# Substitutions in a nanobody against a T9SS C-terminal target domain

A phenylalanine on a target strand lay at the centre of the modelled site, touched by all three binding loops of the starting nanobody (VHH). The target was a Flavobacteriales T9SS C-terminal target domain-containing protein, possibly a single domain of it. All structures and binding outcomes were computed, and none was measured.

Target sequence: MFCRVDLSIYPNPVFEFLHVSVSNDVIGESYQIVNQLGQVVLTGKIDNKNLILDLANIEKGIYILEVQTVKKELFKIL

Starting nanobody: QVQLQESGGGLVQAGGSLRLSCAASGGTSSINIMGWFRQAPGKEREFVAASRWRGDSTYYADSVRGRFTISRDNAKNTVYLEMNSLKPEDTAVYYCAAITSPGGNITDPSRYDFWGQGTQVTVSS

Co-folded model of the target and the binder:
Amino acid sequence: MFCRVDLSIYPNPVFEFLHVSVSNDVIGESYQIVNQLGQVVLTGKIDNKNLILDLANIEKGIYILEVQTVKKELFKIL
Amino acid sequence: QVQLQESGGGLVQAGGSLRLSCAASGGTSSINIMGWFRQAPGKEREFVAASRWRGDSTYYADSVRGRFTISRDNAKNTVYLEMNSLKPEDTAVYYCAAITSPGGNITDPSRYDFWGQGTQVTVSS
């Protein structure tokens, strides 16, 4: 049985600040952002149930936000 | 190295206003994001507001949105925090901080590379 973990992001598409909301049970875990080639372009720790990720230096395109291997959100950077 | 110096703190009555300043020097062209944090006695340092150094993007903690305004004067390498409708719960030491590397969570104090010494703000009831 997997955890009932909420992961949500906005806005989508995003210009530079991505709002990420997670449930409390992933606090302390890592997140990563992966491009279409499977390359990790940003990683960090989840220190709070709400994060504001600065994406201004990441190229336009389609990305996946991953929390562990079980929570993923697809989004587009403009 | 980036150096940050806050000023403008003080004692103010509830409902009042105060403007904090943070003067940046030393390698200021490398600054990406300027932020304000605060720490009340017995509490963890918490995010207040942040601004893109070269751009118009800003973000505010929910507790201050609509009451506080972050702004900057590029000619003076200074960021400001205008605090209006002050409440006793706004009492804290206020810190200016800077991010000089790309990316990451702008509300996480561990993300910030450089910090000022802090300025006390006290709001009396």

Residues were numbered sequentially along each chain, without an antibody numbering scheme. The central phenylalanine was target Phe17. Nearby, binder Arg52 in CDR2 formed salt bridges with target Glu16 and Asp54, while CDR3 paired its backbone with the strand carrying target Ile52 and Asp54. Each mutant was built from, and compared with, the best design so far, termed the working design.

## Glycine 104 to arginine

Substituting glycine 104 with arginine weakened predicted binding relative to the starting design. This CDR3 position kept its backbone hydrogen bond to target Asp54, but the long, charged side chain found no partner. Binder Gly103 gained a backbone bond to Asp54, while binder Asp108 stopped packing against target Asp47.

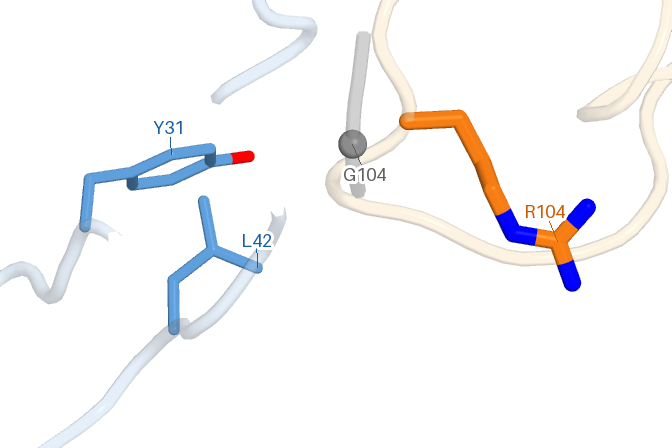
Glycine 104 to arginine near target Tyr31 and Leu42, with the old residue in gray, the new side chain in orange and target residues in blue. Dashes in these pictures mark polar contacts in a single prediction; the description keeps to bonds found in a majority of the models.

## Threonine 107 to leucine

Threonine 107 to leucine was a likely improvement. In CDR3, threonine had packed against target Ile52, and leucine reached Leu51 as well. The added hydrophobic contact apparently outweighed the loss of contacts from binder Asn105 and Asp108 to target Asp47. This mutant became the working design.

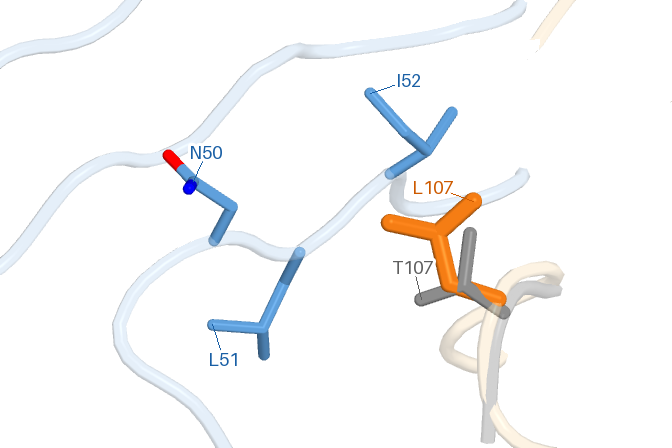
Threonine 107 to leucine beside target Asn50, Leu51 and Ile52.

## Tyrosine 59 to threonine and glycine 104 to tyrosine

With tyrosine 59 changed to threonine and glycine 104 to tyrosine, the binder's hold was predicted to tighten. In CDR2, Thr59 still packed against target Phe17 and Ile52 but now hydrogen-bonded to His19, on which tyrosine had only rested. Tyr104 retained the backbone bond to target Asp54 and added packing against Leu42.

Binder framework residues Phe47 and Asp62 gained contacts with target Ile52 and Tyr10, respectively. Binder Leu107 reached target Asn50, while binder Pro102 left target Asn57. Both substitutions were carried forward, although neither could be credited alone.

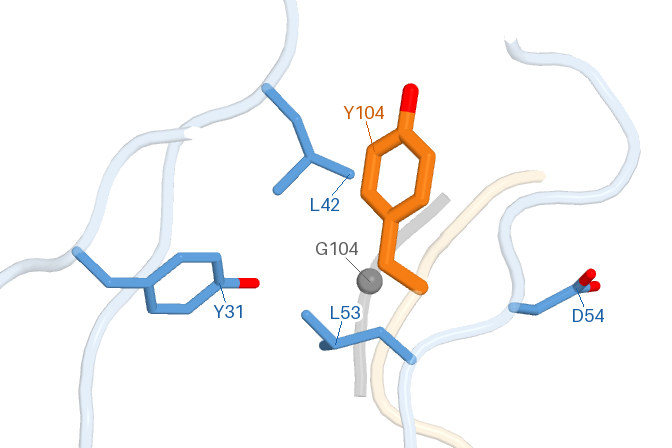
Glycine 104 to tyrosine among target Tyr31, Leu42, Leu53 and Asp54.

## Asparagine 105 to threonine

For asparagine 105 to threonine, the prediction was much worse. The CDR3 asparagine had packed against target Leu51 and hydrogen-bonded to the backbone of Ile52. Threonine only grazed Ile52, probably because its shorter side chain could not reproduce the amide's geometry.

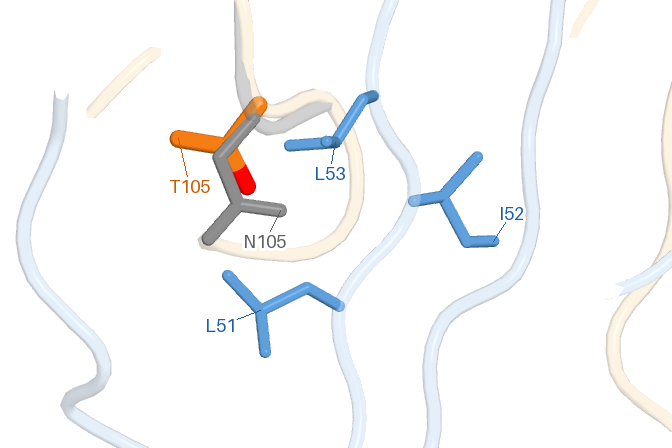
Asparagine 105 to threonine beside target Leu51, Ile52 and Leu53.

## Tyrosine 104 to isoleucine

Tyrosine 104 to isoleucine probably left the binder less tightly bound, according to the model. Isoleucine kept the contacts with target Leu42 and Asp54 and added Leu53, while binder Ile33 lost its packing against Asp54. A flat ring may have suited this surface better than a branched chain.

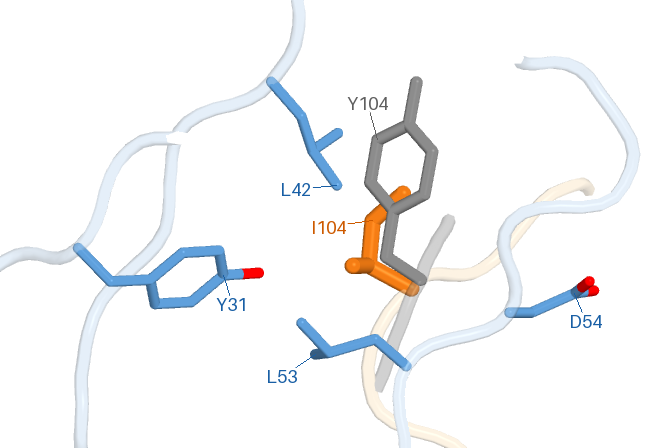
Tyrosine 104 to isoleucine near target Leu42, Leu53 and Asp54.

## Threonine 59 to lysine

The threonine 59 to lysine mutant appeared, by prediction, to bind far less strongly than the working design. Lysine preserved the packing on target Phe17 and Ile52 and the hydrogen bond to His19. However, binder Ile33, Phe47 and Asp62 lost contacts, while binder Pro102 and Gly103 gained them. The longer side chain may have shifted the nanobody, lifting its framework away.

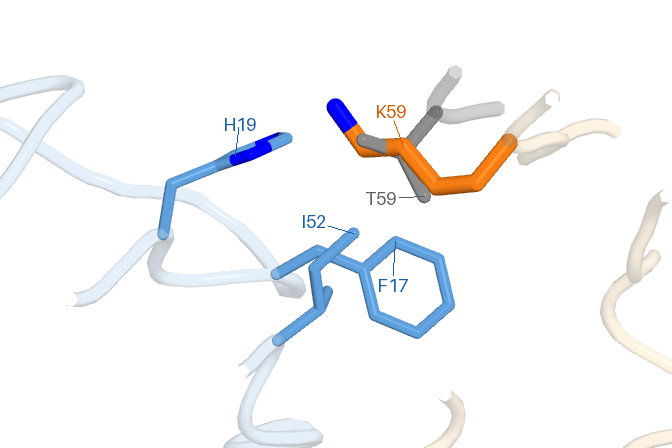
Threonine 59 to lysine beside target Phe17, His19 and Ile52.

## Isoleucine 106 to phenylalanine

Changing isoleucine 106 to phenylalanine sharply weakened predicted binding. The ring kept this CDR3 residue's packing against target Phe17 and Ile52 and its backbone bond to Ile52, and also touched Asp54. The contacts did not explain the decline, though crowding was possible.

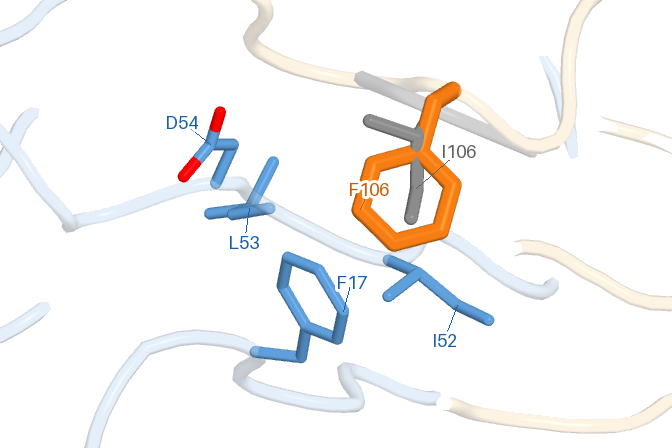
Isoleucine 106 to phenylalanine among target Phe17, Ile52 and Asp54.

## Leucine 107 to phenylalanine

Leucine 107 to phenylalanine was predicted to be an improvement. Phenylalanine retained the packing against target Asn50, Leu51 and Ile52 and extended it to Asn48 in the adjoining loop, suggesting room for a broad hydrophobic side chain. The substitution entered the working design.

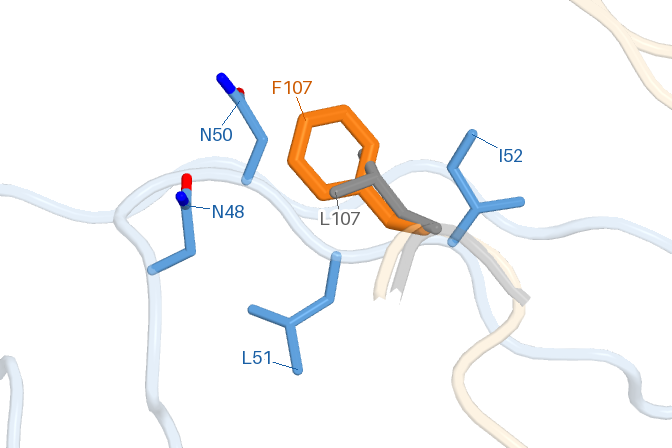
Leucine 107 to phenylalanine beside target Asn48, Asn50, Leu51 and Ile52.

## Asparagine 105 to isoleucine

Once asparagine 105 became isoleucine, the modelled hold loosened greatly. Packing against target Leu51 and the bond to the Ile52 backbone gave way to faint contact with Tyr31, Ile52 and Leu53. A nonpolar side chain could not supply that hydrogen bond, however hydrophobic its neighbours.

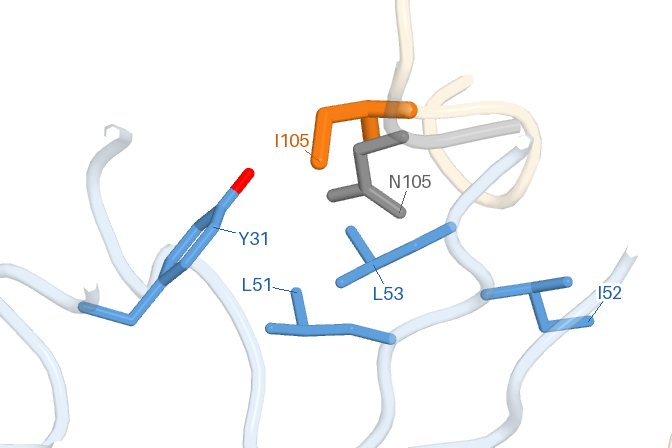
Asparagine 105 to isoleucine near target Tyr31, Leu51, Ile52 and Leu53.

## Arginine 52 to leucine and threonine 59 to aspartate

Arginine 52 to leucine with threonine 59 to aspartate was predicted to be far worse. No reliable binding arrangement emerged, so new contacts could not be assigned. Leucine could not form arginine's salt bridges to target Glu16 and Asp54, and aspartate added negative charge facing an already acidic site. Either might have contributed.

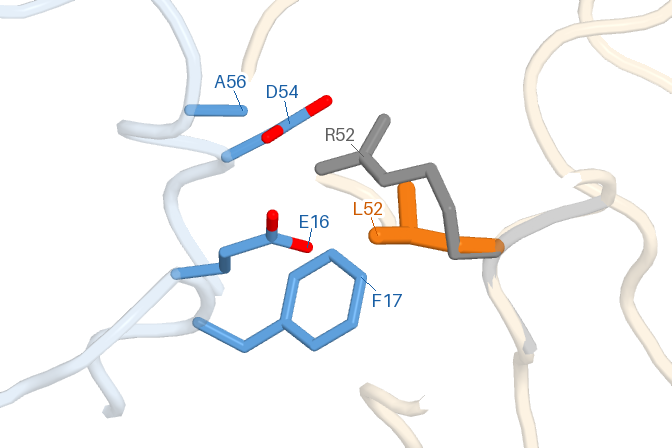
Arginine 52 to leucine, with the mutant laid onto the earlier design's pose, near target Glu16, Phe17 and Asp54.

## Arginine 52 to leucine and threonine 59 to serine

Pairing arginine 52 to leucine with threonine 59 to serine probably left binding much weaker, and the model again failed to place the nanobody with confidence. Serine retained a hydroxyl, which cast suspicion on the lost arginine, but the removal of threonine's methyl group could also have mattered.

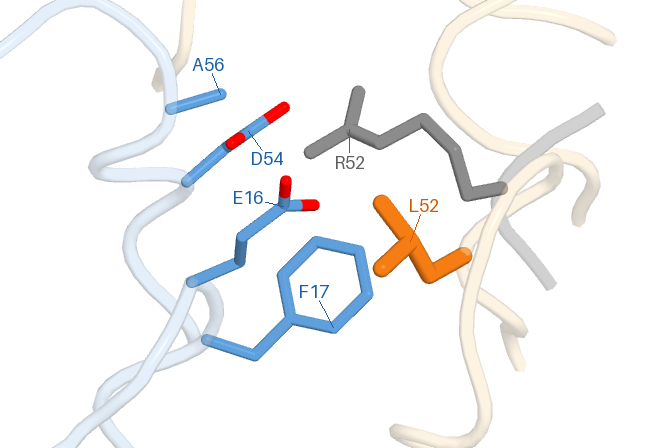
Arginine 52 to leucine near target Glu16, Phe17, Asp54 and Ala56.

## Arginine 52 to lysine and phenylalanine 107 to asparagine

The mutant combining arginine 52 to lysine with phenylalanine 107 to asparagine seemed in the model to bind far less strongly. Lysine kept the salt bridges to target Glu16 and Asp54. Asn107 hydrogen-bonded to the backbone of target Asn50 and Ile52 but no longer packed against Asn48 or Asn50. Binder Asn105 lost its hold on target Leu51 and Ile52, perhaps displaced by the new amide. The substitutions' separate effects remained unresolved.

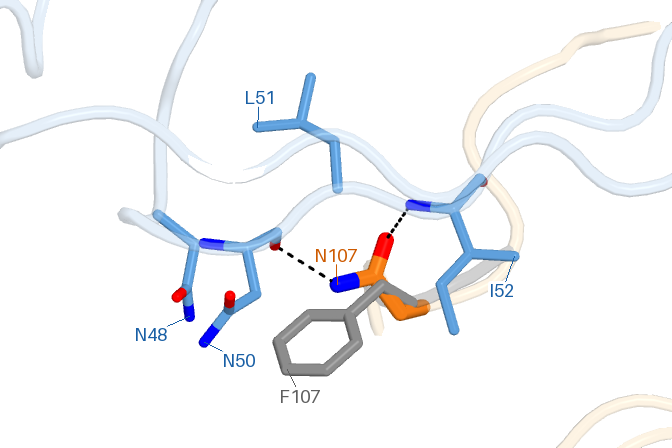
Phenylalanine 107 to asparagine beside target Asn48, Asn50, Leu51 and Ile52.

## Arginine 52 to lysine and threonine 58 to phenylalanine

Arginine 52 to lysine together with threonine 58 to phenylalanine greatly weakened predicted binding. Here lysine packed against target Glu16 and Phe17 without forming salt bridges, and CDR2 position 58 only brushed Phe17, as before. Lysine may have spanned the acidic pair less dependably than arginine's broad guanidinium group, although it was never tested alone.

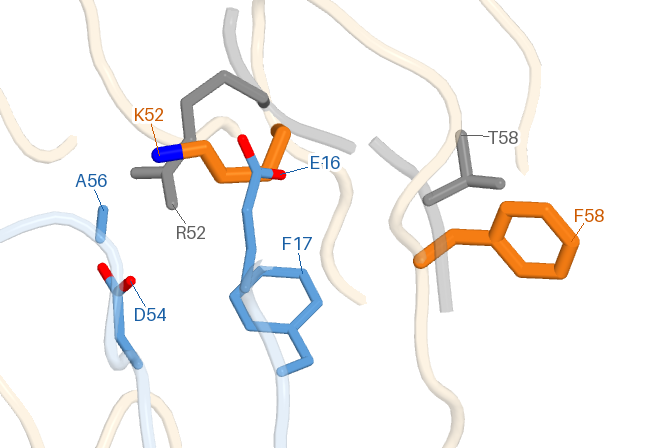
Arginine 52 to lysine and threonine 58 to phenylalanine near target Glu16, Phe17 and Asp54.

## Asparagine 105 to tryptophan

Asparagine 105 to tryptophan was a large predicted setback. Tryptophan packed against and hydrogen-bonded to target Tyr31 but abandoned Leu51 and the Ile52 backbone. As with threonine and isoleucine, losing the attachment to this strand seemed the likely cause.

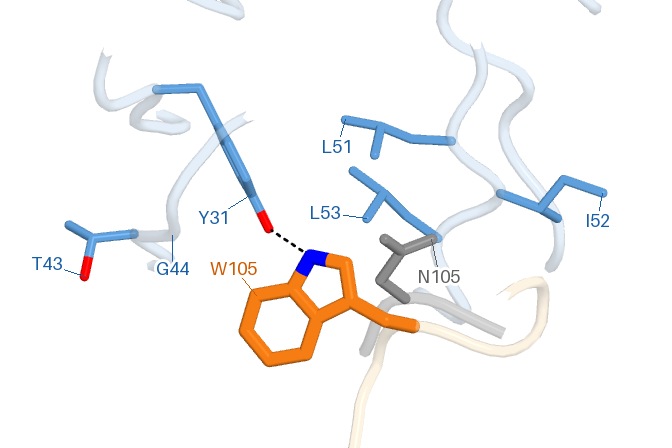
Asparagine 105 to tryptophan near target Tyr31, Leu51 and Ile52.

## Threonine 59 to leucine

With threonine 59 changed to leucine, the hold was expected to loosen markedly, and no dependable pose was obtained. Leucine was larger and lacked the hydroxyl that had bonded to target His19. Together with the lysine result, this suggested a preference for a compact polar residue.

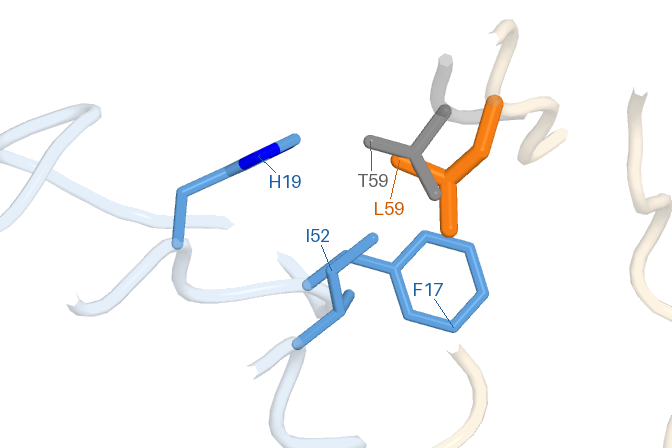
Threonine 59 to leucine beside target Phe17, His19 and Ile52.

## Tyrosine 104 to leucine

The prediction for tyrosine 104 to leucine was worse. Packing against target Leu42 and the backbone bond to Asp54 both persisted, so the contacts offered no clear explanation. As with isoleucine, an aliphatic chain did not fully replace tyrosine.

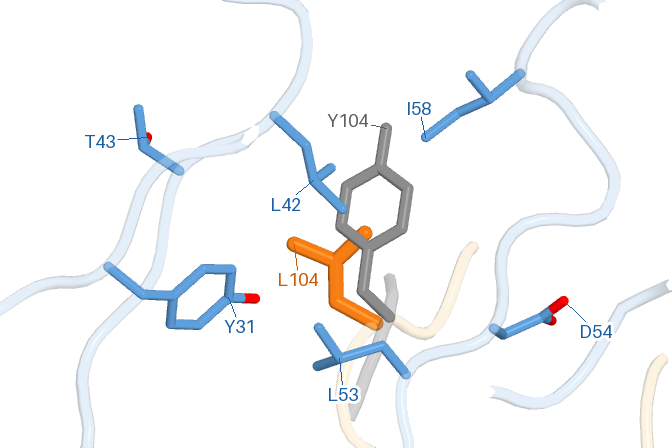
Tyrosine 104 to leucine near target Tyr31, Leu42, Leu53 and Asp54.

## Isoleucine 106 to tyrosine

Isoleucine 106 to tyrosine probably left the binder far less tightly bound, with no trustworthy pose predicted. Both aromatic replacements had thus fared poorly, suggesting that the space beside target Phe17 and Ile52 was too confined for a ring.

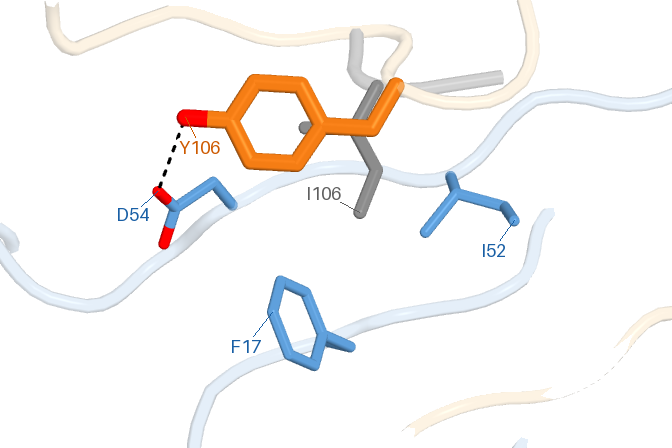
Isoleucine 106 to tyrosine near target Phe17, Ile52 and Asp54.

## Isoleucine 33 to valine

The isoleucine 33 to valine mutant appeared in the model to bind about as strongly as the working design. The shorter CDR1 side chain kept its packing against target Phe17 and lost that against Asp54, which apparently mattered little. Isoleucine was retained.

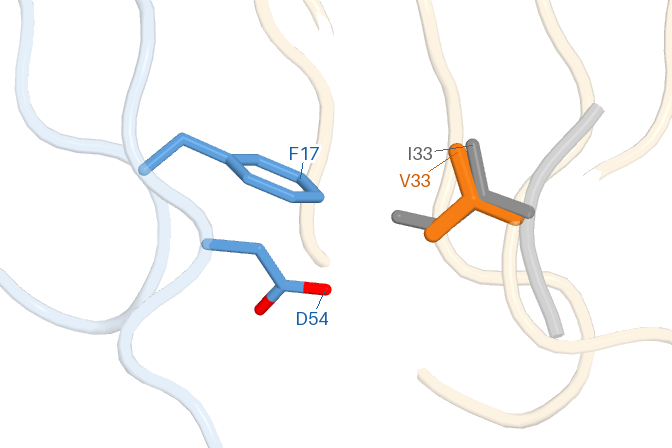
Isoleucine 33 to valine beside target Phe17 and Asp54.

## Aspartate 108 to glycine

Aspartate 108 to glycine left predicted binding essentially unchanged. The CDR3 aspartate had sat near the like-charged target Asp47, whereas glycine made no persistent contact, and binder Asn105 gained packing against target Leu53. Any relief of repulsion brought no evident benefit, and aspartate was retained.

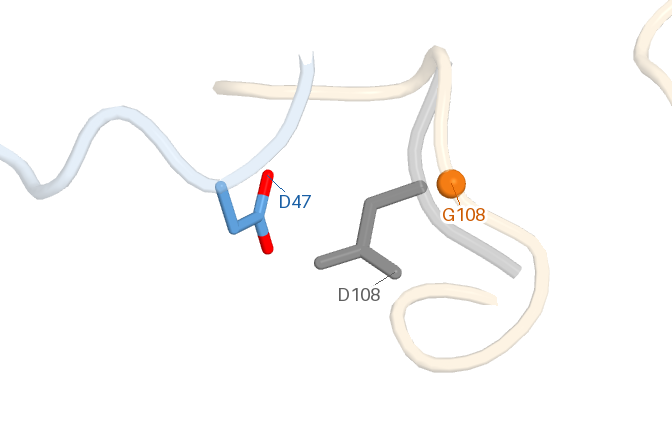
Aspartate 108 to glycine near target Asp47.

## The resulting design

The best design carried threonine 59, tyrosine 104 and phenylalanine 107. It was predicted to bind far better than the starting nanobody, through a confidently modelled interface.

Final nanobody: QVQLQESGGGLVQAGGSLRLSCAASGGTSSINIMGWFRQAPGKEREFVAASRWRGDSTTYADSVRGRFTISRDNAKNTVYLEMNSLKPEDTAVYYCAAITSPGYNIFDPSRYDFWGQGTQVTVSS

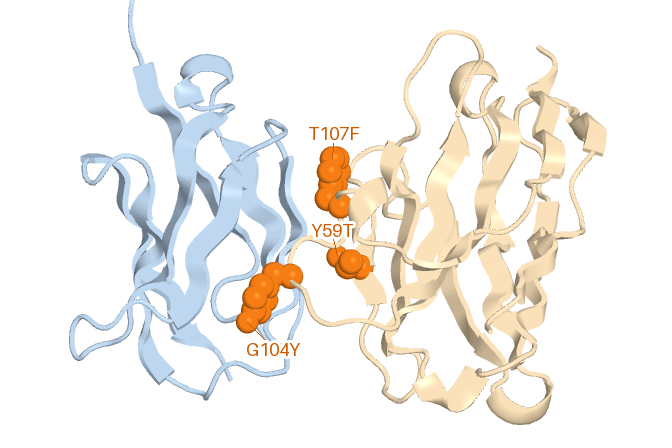
The whole final complex, with the target in pale blue, the binder in pale orange and side chains differing from the start as orange spheres.

## What the target asked of a binder

The predictions favored a binder that covered target Phe17 and Ile52 while pairing its CDR3 backbone with the Ile52–Asp54 strand. On the binder, they favored asparagine at 105 to bond to that strand and isoleucine at 106 to fit beside Phe17. Aromatic rings did best on either side, with Tyr104 against target Leu42 and Phe107 across target Asn48 and Asn50 to Ile52. In CDR2, the preferred combination was arginine at 52, bridging target Glu16 and Asp54, and a small, polar threonine at 59, bonding to target His19 with the framework close by.

The predictions argued against rings at binder position 106, lysine or leucine at 59, arginine or aliphatic chains at 104, and every tested replacement of Asn105. Replacing Arg52 was also disfavored, though only ever alongside another substitution. Valine at 33 and glycine at 108 were tolerated without predicted gain.